Researcher: What is the target, and where does the binder sit?

Modeller: It is a DUF1934 domain-containing protein from Erysipelotrichaceae, possibly just one domain. The site spans largely hydrophobic strands and adjoining loops, with several glutamates. All structures and outcomes here are computed predictions, not measurements.

Researcher: The target sequence is: MKRHVQLIELASNKKTFDKEAEVHAVGKAGLEIIMENPEAAGREIWKIFEDSALIDSLYENSIRMIIRKGHPLRMLIRTEFGDMEMEADLIRYECIHQNHQTRAILEYSIPESDEIIGFELKIL

The starting nanobody, numbered sequentially rather than by an antibody scheme, is: QLQLVESGGGLVQAGGSLRLSCTASGSVYLMGWFRQGPGKEREFVAYIFIFFGKTYYADSVKGRFTISRDNAKNTLYLQMNSLKSEDTAVYYCAAYSYYPFNKRVWGKGTRVTVSS

A model of the two together, with the target as the first chain:
Amino acid sequence: MKRHVQLIELASNKKTFDKEAEVHAVGKAGLEIIMENPEAAGREIWKIFEDSALIDSLYENSIRMIIRKGHPLRMLIRTEFGDMEMEADLIRYECIHQNHQTRAILEYSIPESDEIIGFELKIL
Amino acid sequence: QLQLVESGGGLVQAGGSLRLSCTASGSVYLMGWFRQGPGKEREFVAYIFIFFGKTYYADSVKGRFTISRDNAKNTLYLQMNSLKSEDTAVYYCAAYSYYPFNKRVWGKGTRVTVSS
């Protein structure tokens, strides 16, 4: 089913995605969001649940982010030069369903950096 | 949001040396250099994994170029030694971030001209 989806970078308030996307029910209470990126020849596949998420960022390299509330953020990164696994600090993950809309909020930081990386996904 | 700013390009005689710099505005896991010579396609020069420090070089520059990084300054370097006329190109910094939509981001480039 296509729905209007926004992905907003929190630090800049910039919308990195703001158009129709496929949204599917997955499992008991989860949603799968497929965001195509025509300019970069890749896509984002976000599976969001109440206390967990699985985010696949599929481009030249791929990043799989494995998110569980109360646990470190795991990243599986694949490149043409090799693969790596790492953990990042999960600062915030929320998934809220209200007024026929869904909001997911993700914030995390990388161990060697003080930068907080944050996004809000809205399904309208 | 990731921005890359290169510097250090210029004119140098064959056999000479030059050091390029690139500063990233955000967190990255892989940084490197590509180059595009006159009438050629953009080609890989060198990469470094930020977390491990592991490096990769194109065969054409191996033993002559050294990629390194100063983590405290979030700055990437390319030390180019024993320069040849075929090293003449616009050199581009490239990086991959930890953000969703993890496409390769390019700098604007810095020109290197090697004269005989």

With that as the reference, what do the binder changes Y98->R, Y99->H, F101->L and K103->R do?

Modeller: The predicted effect is strongly negative. R98 gains salt bridges to target E9 and E115 but leaves M75, M86 and I110. L101 trades a broad patch for target T16 alone. The new polar contacts apparently cannot repay the lost packing.

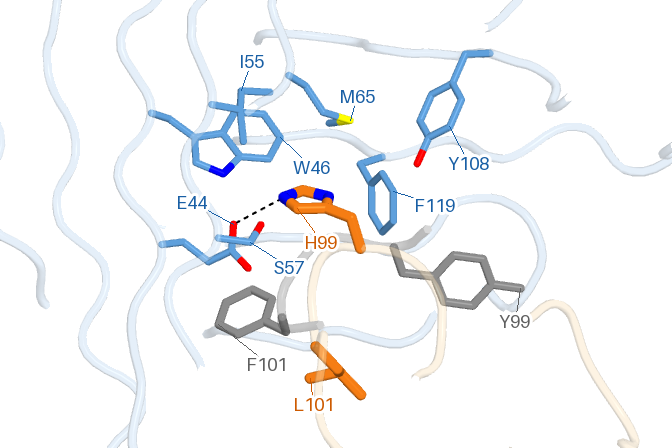
Y99->H and F101->L near target E44, W46 and S57, with old side chains gray, new ones orange and target residues blue. Dashes in these pictures mark polar contacts in a single prediction; the text follows the consensus of the predictions, so the two can differ.

Researcher: What about Y29->F, F49->H and F51->T?

Modeller: That candidate is far inferior by the score. It cannot be placed reliably, so its contacts are unknown. It does lack the hydroxyl with which Y29 bonds to target N61.

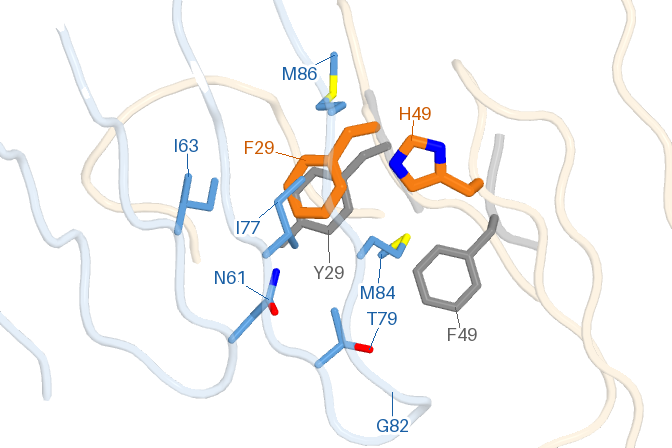
Y29->F and F49->H with target N61, T79 and M84.

Researcher: And S27->F, F49->Y, Y98->F and F101->I?

Modeller: The predicted effect is negative. F27 gives up hydrogen bonds to target S113 and E115, and I101 reaches only target Y59. These losses seem to outweigh Y49's new bonds to target T79 and G82.

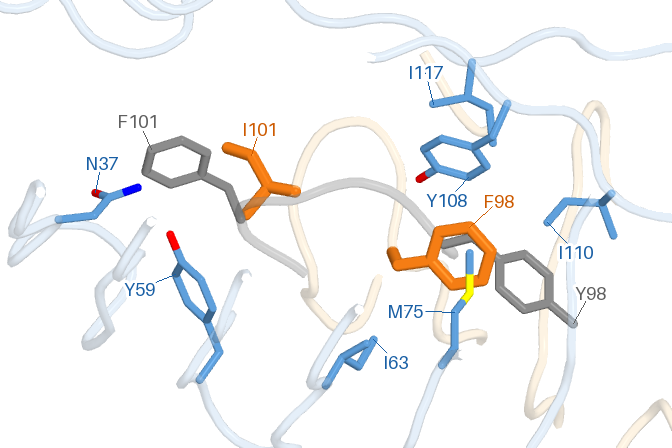
Y98->F and F101->I near target Y59, M75 and I110.

Researcher: How do Y47->L, Y98->L, P100->M and N102->Q fare?

Modeller: By the score, the candidate is inferior. M100 touches more of the target, but L98 keeps only target I110, and Q102 loses hold of target S57 and I63.

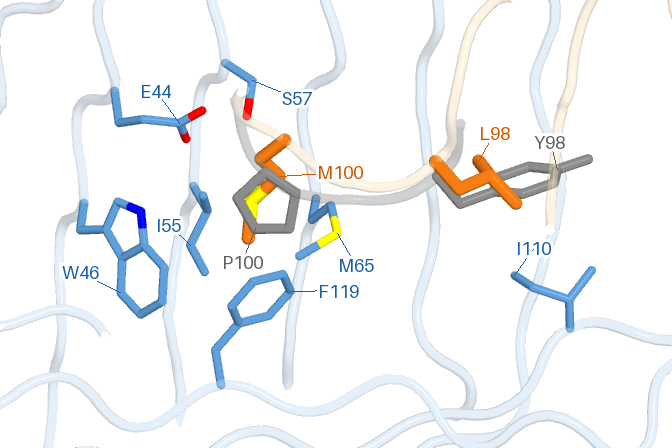
P100->M and Y98->L near target W46, M65 and I110.

Researcher: What of Y47->F, Y56->V, Y99->L and K103->R?

Modeller: They have a negative predicted effect. All four positions still touch the target, but the tyrosine hydrogen bonds to its F81 backbone and E115 disappear, a plausible cost.

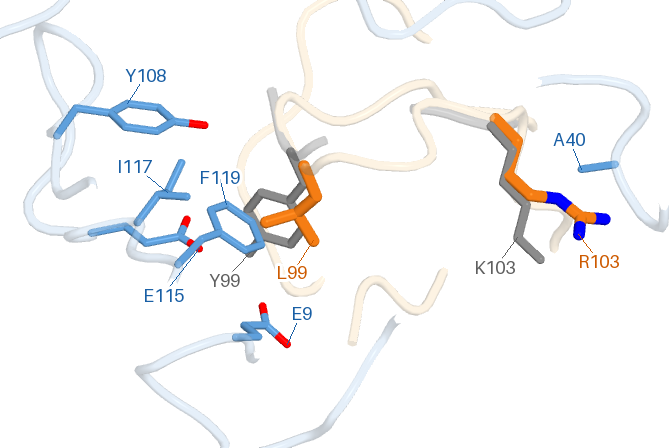
Y99->L and K103->R near target A40, E115 and F119.

Researcher: And F49->S, F51->I and K103->I?

Modeller: This candidate is superior by the score and becomes the reference. I51 stays against target M84, while I103 meets target Y59, which binder F101 releases. S49 withdraws from the interface, and binder L30 reaches target F81. The hydrophobic contacts may be better arranged, but no single change can be credited.

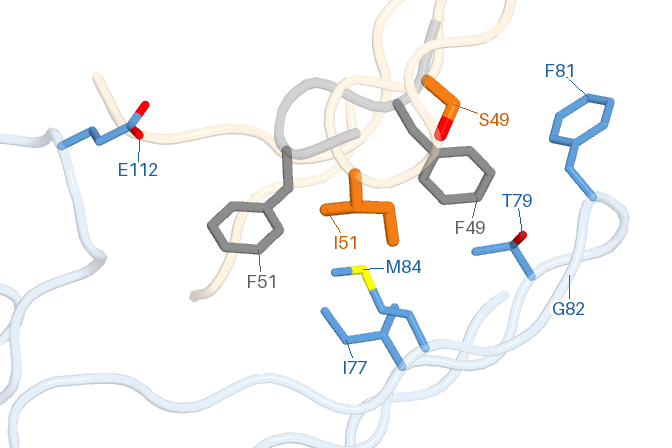
F51->I and F49->S near target T79, F81 and M84.

Researcher: What do P100->L, N102->T and R104->H do?

Modeller: Their predicted effect is strongly negative. L100 adds target I55, but T102 leaves target S57 and I63. H104, probably uncharged, loses the salt bridge to target E60.

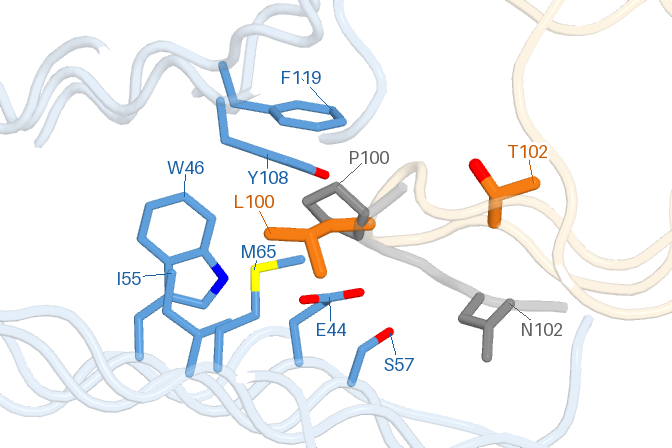
P100->L and N102->T near target W46, I55 and S57.

Researcher: How about F52->K, Y99->D, P100->T and F101->T?

Modeller: The result is far inferior by the score. D99 puts a negative charge beside target E9, where repulsion is likely. T101 keeps a backbone bond to target E44 but loses the ring's packing against target L7, F17 and M35.

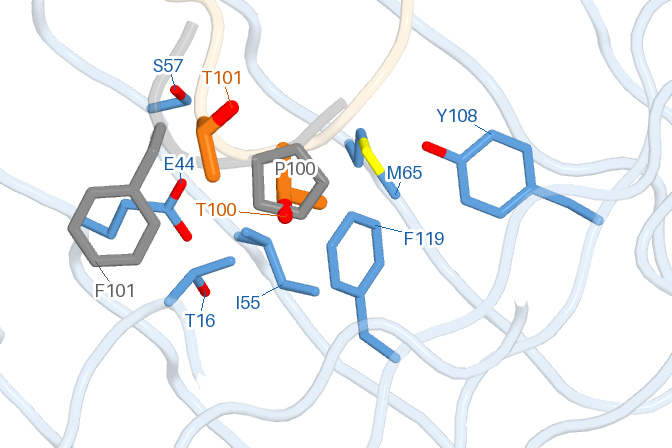
P100->T and F101->T near target E44, S57 and F119.

Researcher: And Y47->R, N102->I, I103->V and R104->H?

Modeller: The predicted effect is large and negative. No dependable binding arrangement emerges to explain it, though the replaced residues hold target F81, S57, I63, Y59 and E60 in the reference.

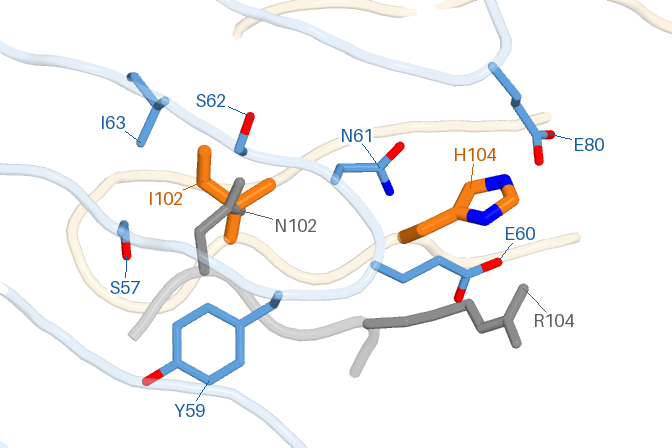
N102->I and R104->H with target S57, E60 and I63.

Researcher: What about F52->D, Y96->H, Y99->S and F101->R?

Modeller: The predicted effect is positive, so this is the new reference. R101 replaces aromatic packing with a salt bridge to target E44 and a hydrogen bond to the target's T16 backbone. H96 bonds to target N61 instead of E60, and binder P100 gains a backbone bond to target S57. D52 and S99 make little contact. Charge pairing may help, though that change is not isolated.

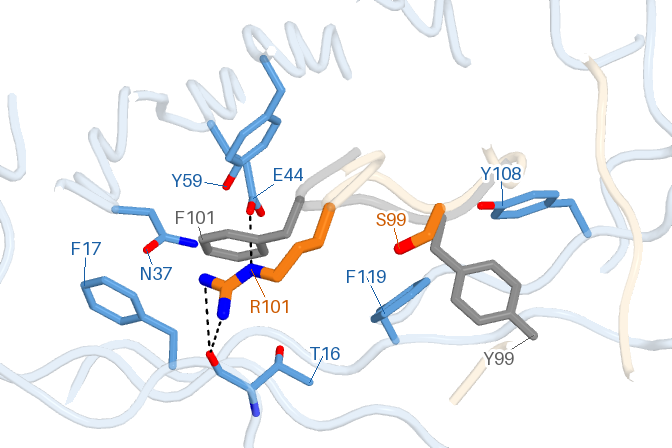
F101->R and Y99->S near target T16, E44 and F119.

Researcher: How do S27->L, Y29->F, H96->A and R101->L fare?

Modeller: By the score, the candidate is far inferior. Hydrogen bonds to target S113, E115 and N61 vanish, along with the salt bridge to target E44. Nonpolar contact seems a poor substitute for them.

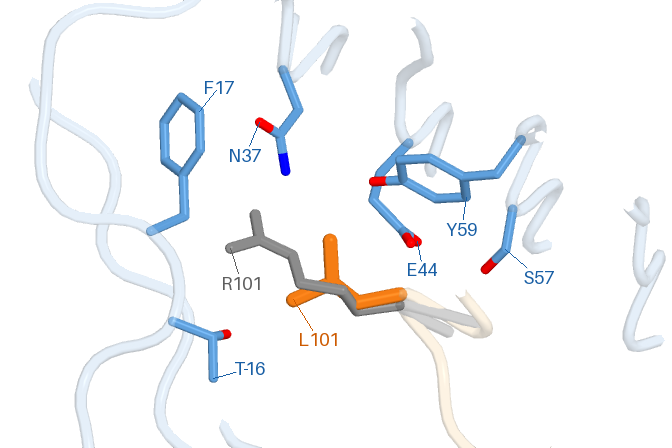
R101->L near target T16 and E44.

Researcher: And S49->G, I51->D and S99->M?

Modeller: Here the predicted effect is negative. M99 reaches target E9, I117 and F119, but binder R101 loses target T16 and E44. D51 largely leaves target M84 and M86, methionines unlikely to suit a carboxylate.

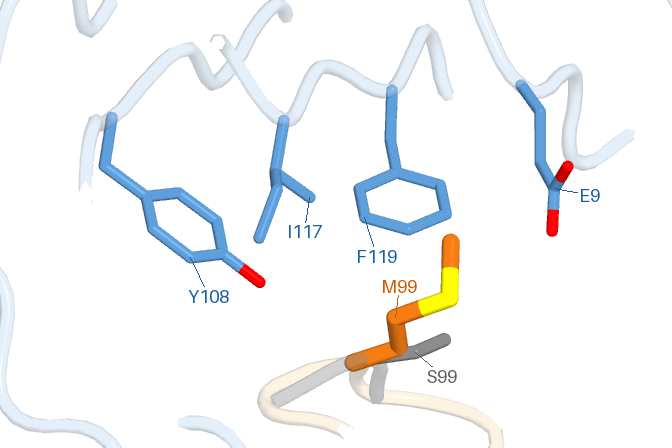
S99->M near target E9, I117 and F119.

Researcher: What of S49->F, H96->Y and R101->F?

Modeller: That combination is inferior by the score. The restored aromatics recover most of their starting contacts, but the salt bridge to target E44 goes, and binder P100 and N102 lose their backbone bonds to target S57.

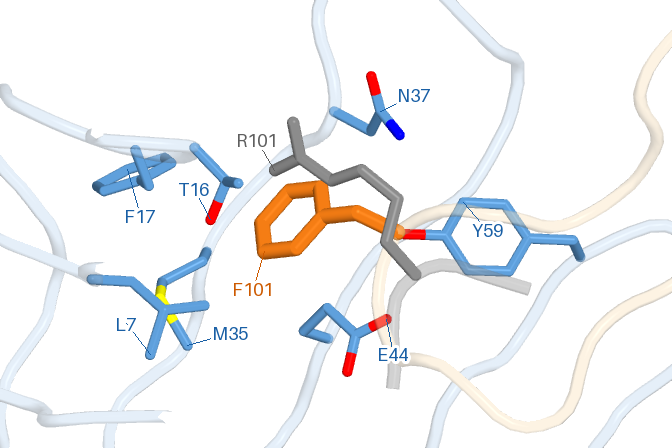
R101->F near target L7, F17, M35 and E44.

Researcher: What do S27->Y, Y56->I and H96->T do?

Modeller: They have a strongly negative predicted effect. I56 still meets target F81, but Y27 lies against target S113 and E115 without hydrogen bonding. Target N61 loses its bonds to binder positions 29 and 96.

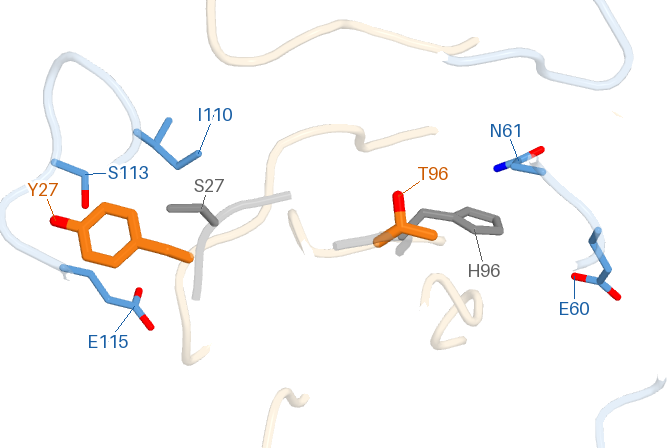
S27->Y and H96->T near target N61, S113 and E115.

Researcher: And H96->D, R101->F and I103->R?

Modeller: This candidate is far inferior by the score. The salt bridge to target E44 and backbone bonds to target S57 disappear again, and R103 leaves target Y59. D96 still bonds to target N61, though the neighbouring E60 may repel it.

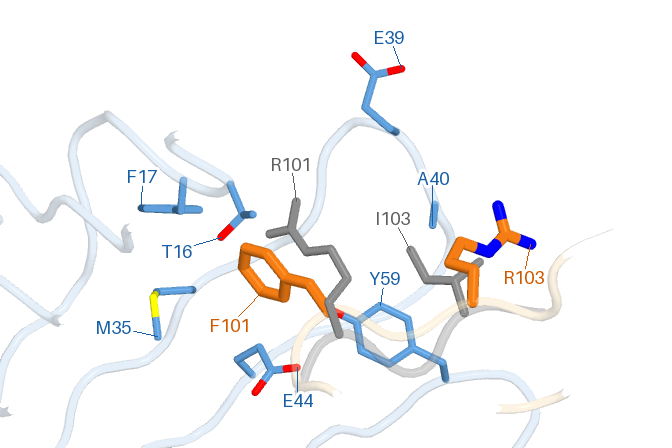
R101->F and I103->R near target A40, E44 and Y59.

Researcher: How about L30->M, I50->T, H96->Y and S97->G?

Modeller: The result is superior by the score and becomes the reference. Flexible M30 settles against target T79 and F81, which leucine only grazes. Y96 bonds to target E60 while resting on N61. Either could help, whereas T50 and G97 make too little contact to reveal their roles.

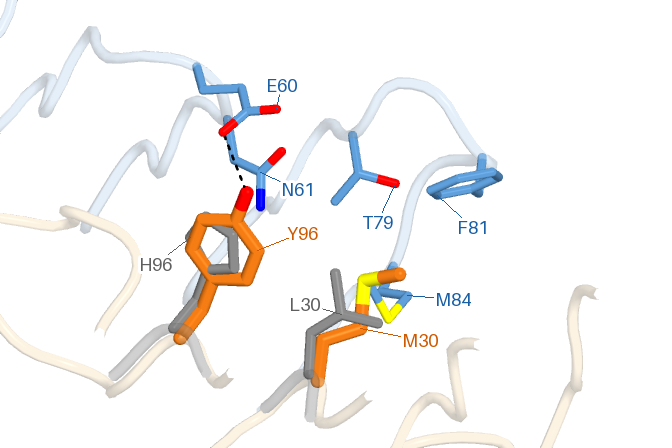
L30->M and H96->Y near target E60, N61, T79 and F81.

Researcher: What about I51->N, D52->V and Y56->I?

Modeller: Their predicted effect is negative. Polar N51 keeps target M84 but loses M86, and binder S27 loses its bond to target S113. V52 finds no lasting partner, while I56 still touches target F81.

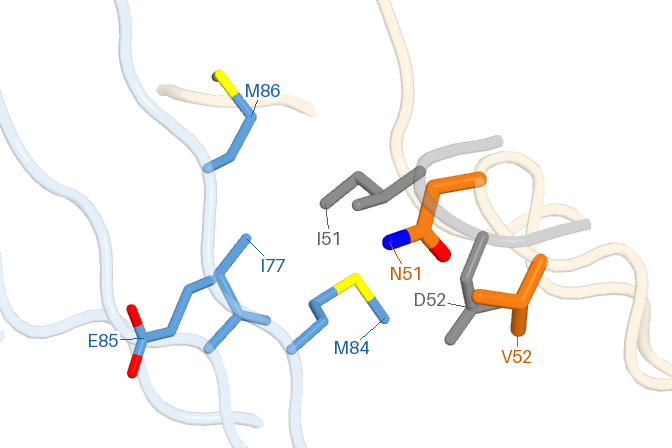
I51->N and D52->V near target M84 and M86.

Researcher: And V28->T, M30->E and Y96->E?

Modeller: By the score, this is far inferior. Both glutamates hydrogen bond to target N61, but E30 leaves target F81 and E96 loses target E60. Clustering acids near that glutamate is probably costly. T28 stays out of the interface.

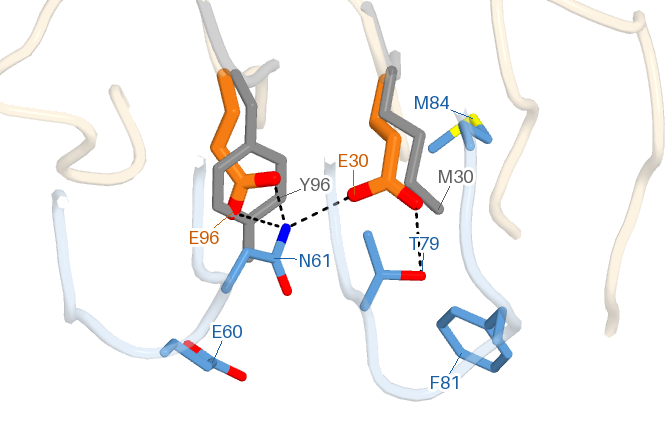
M30->E and Y96->E near target E60, N61 and F81.

Researcher: What of M30->H, Y56->L, Y98->F and S99->F?

Modeller: The predicted effect is strongly negative. H30 loses target F81, and F98 keeps its hydrophobic partners but loses the hydrogen bond with target Y108. F99 meets target E9 while binder P100 leaves target W46, suggesting a shifted loop.

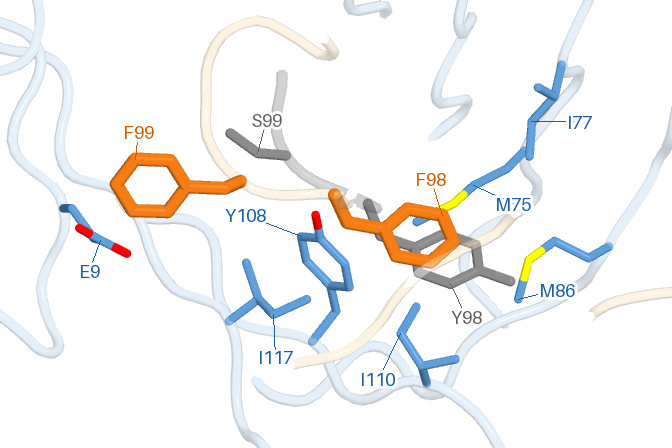
Y98->F and S99->F near target E9, M75 and Y108.

Researcher: Which design is best overall?

Modeller: The reference formed by L30->M, I50->T, H96->Y and S97->G, which is far superior to the start by the score. It also carries F49->S, F51->I, F52->D, Y99->S, F101->R and K103->I.

Its sequence is: QLQLVESGGGLVQAGGSLRLSCTASGSVYMMGWFRQGPGKEREFVAYISTIDGKTYYADSVKGRFTISRDNAKNTLYLQMNSLKSEDTAVYYCAAYGYSPRNIRVWGKGTRVTVSS

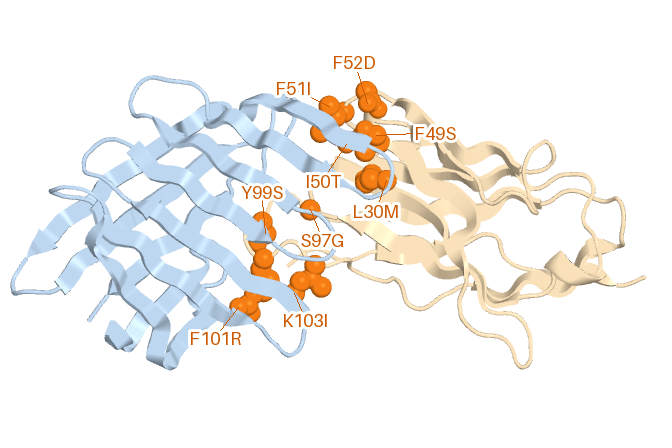
The whole final complex, with the target pale blue, the binder pale orange and side chains differing from the start as orange spheres.

Researcher: What does this target want from a binder?

Modeller: The final interface is confidently modelled, although grouped changes make each residue's importance an inference. The predictions favor hydrophobic cover: binder M30, F44, Y47 and Y56 around target F81, I51 on target M84 and M86, and Y98 on target M75, M86 and I110. Binder P100 covers target W46 and F119, and I103 covers target A40 and Y59.

They also favor specific polar partners: small S27 bonding to target S113 and E115, tyrosines 29 and 96 to target N61 and E60, and N102 to the target's N61 backbone. Arginines 101 and 104 pair with target E44 and E60.

On the binder, they argue against bulk at 27, polar residues at 51, aliphatic residues at 56 or 101, acids at 30, 96 or 99, and replacing Y29, Y98, P100, N102 or R104.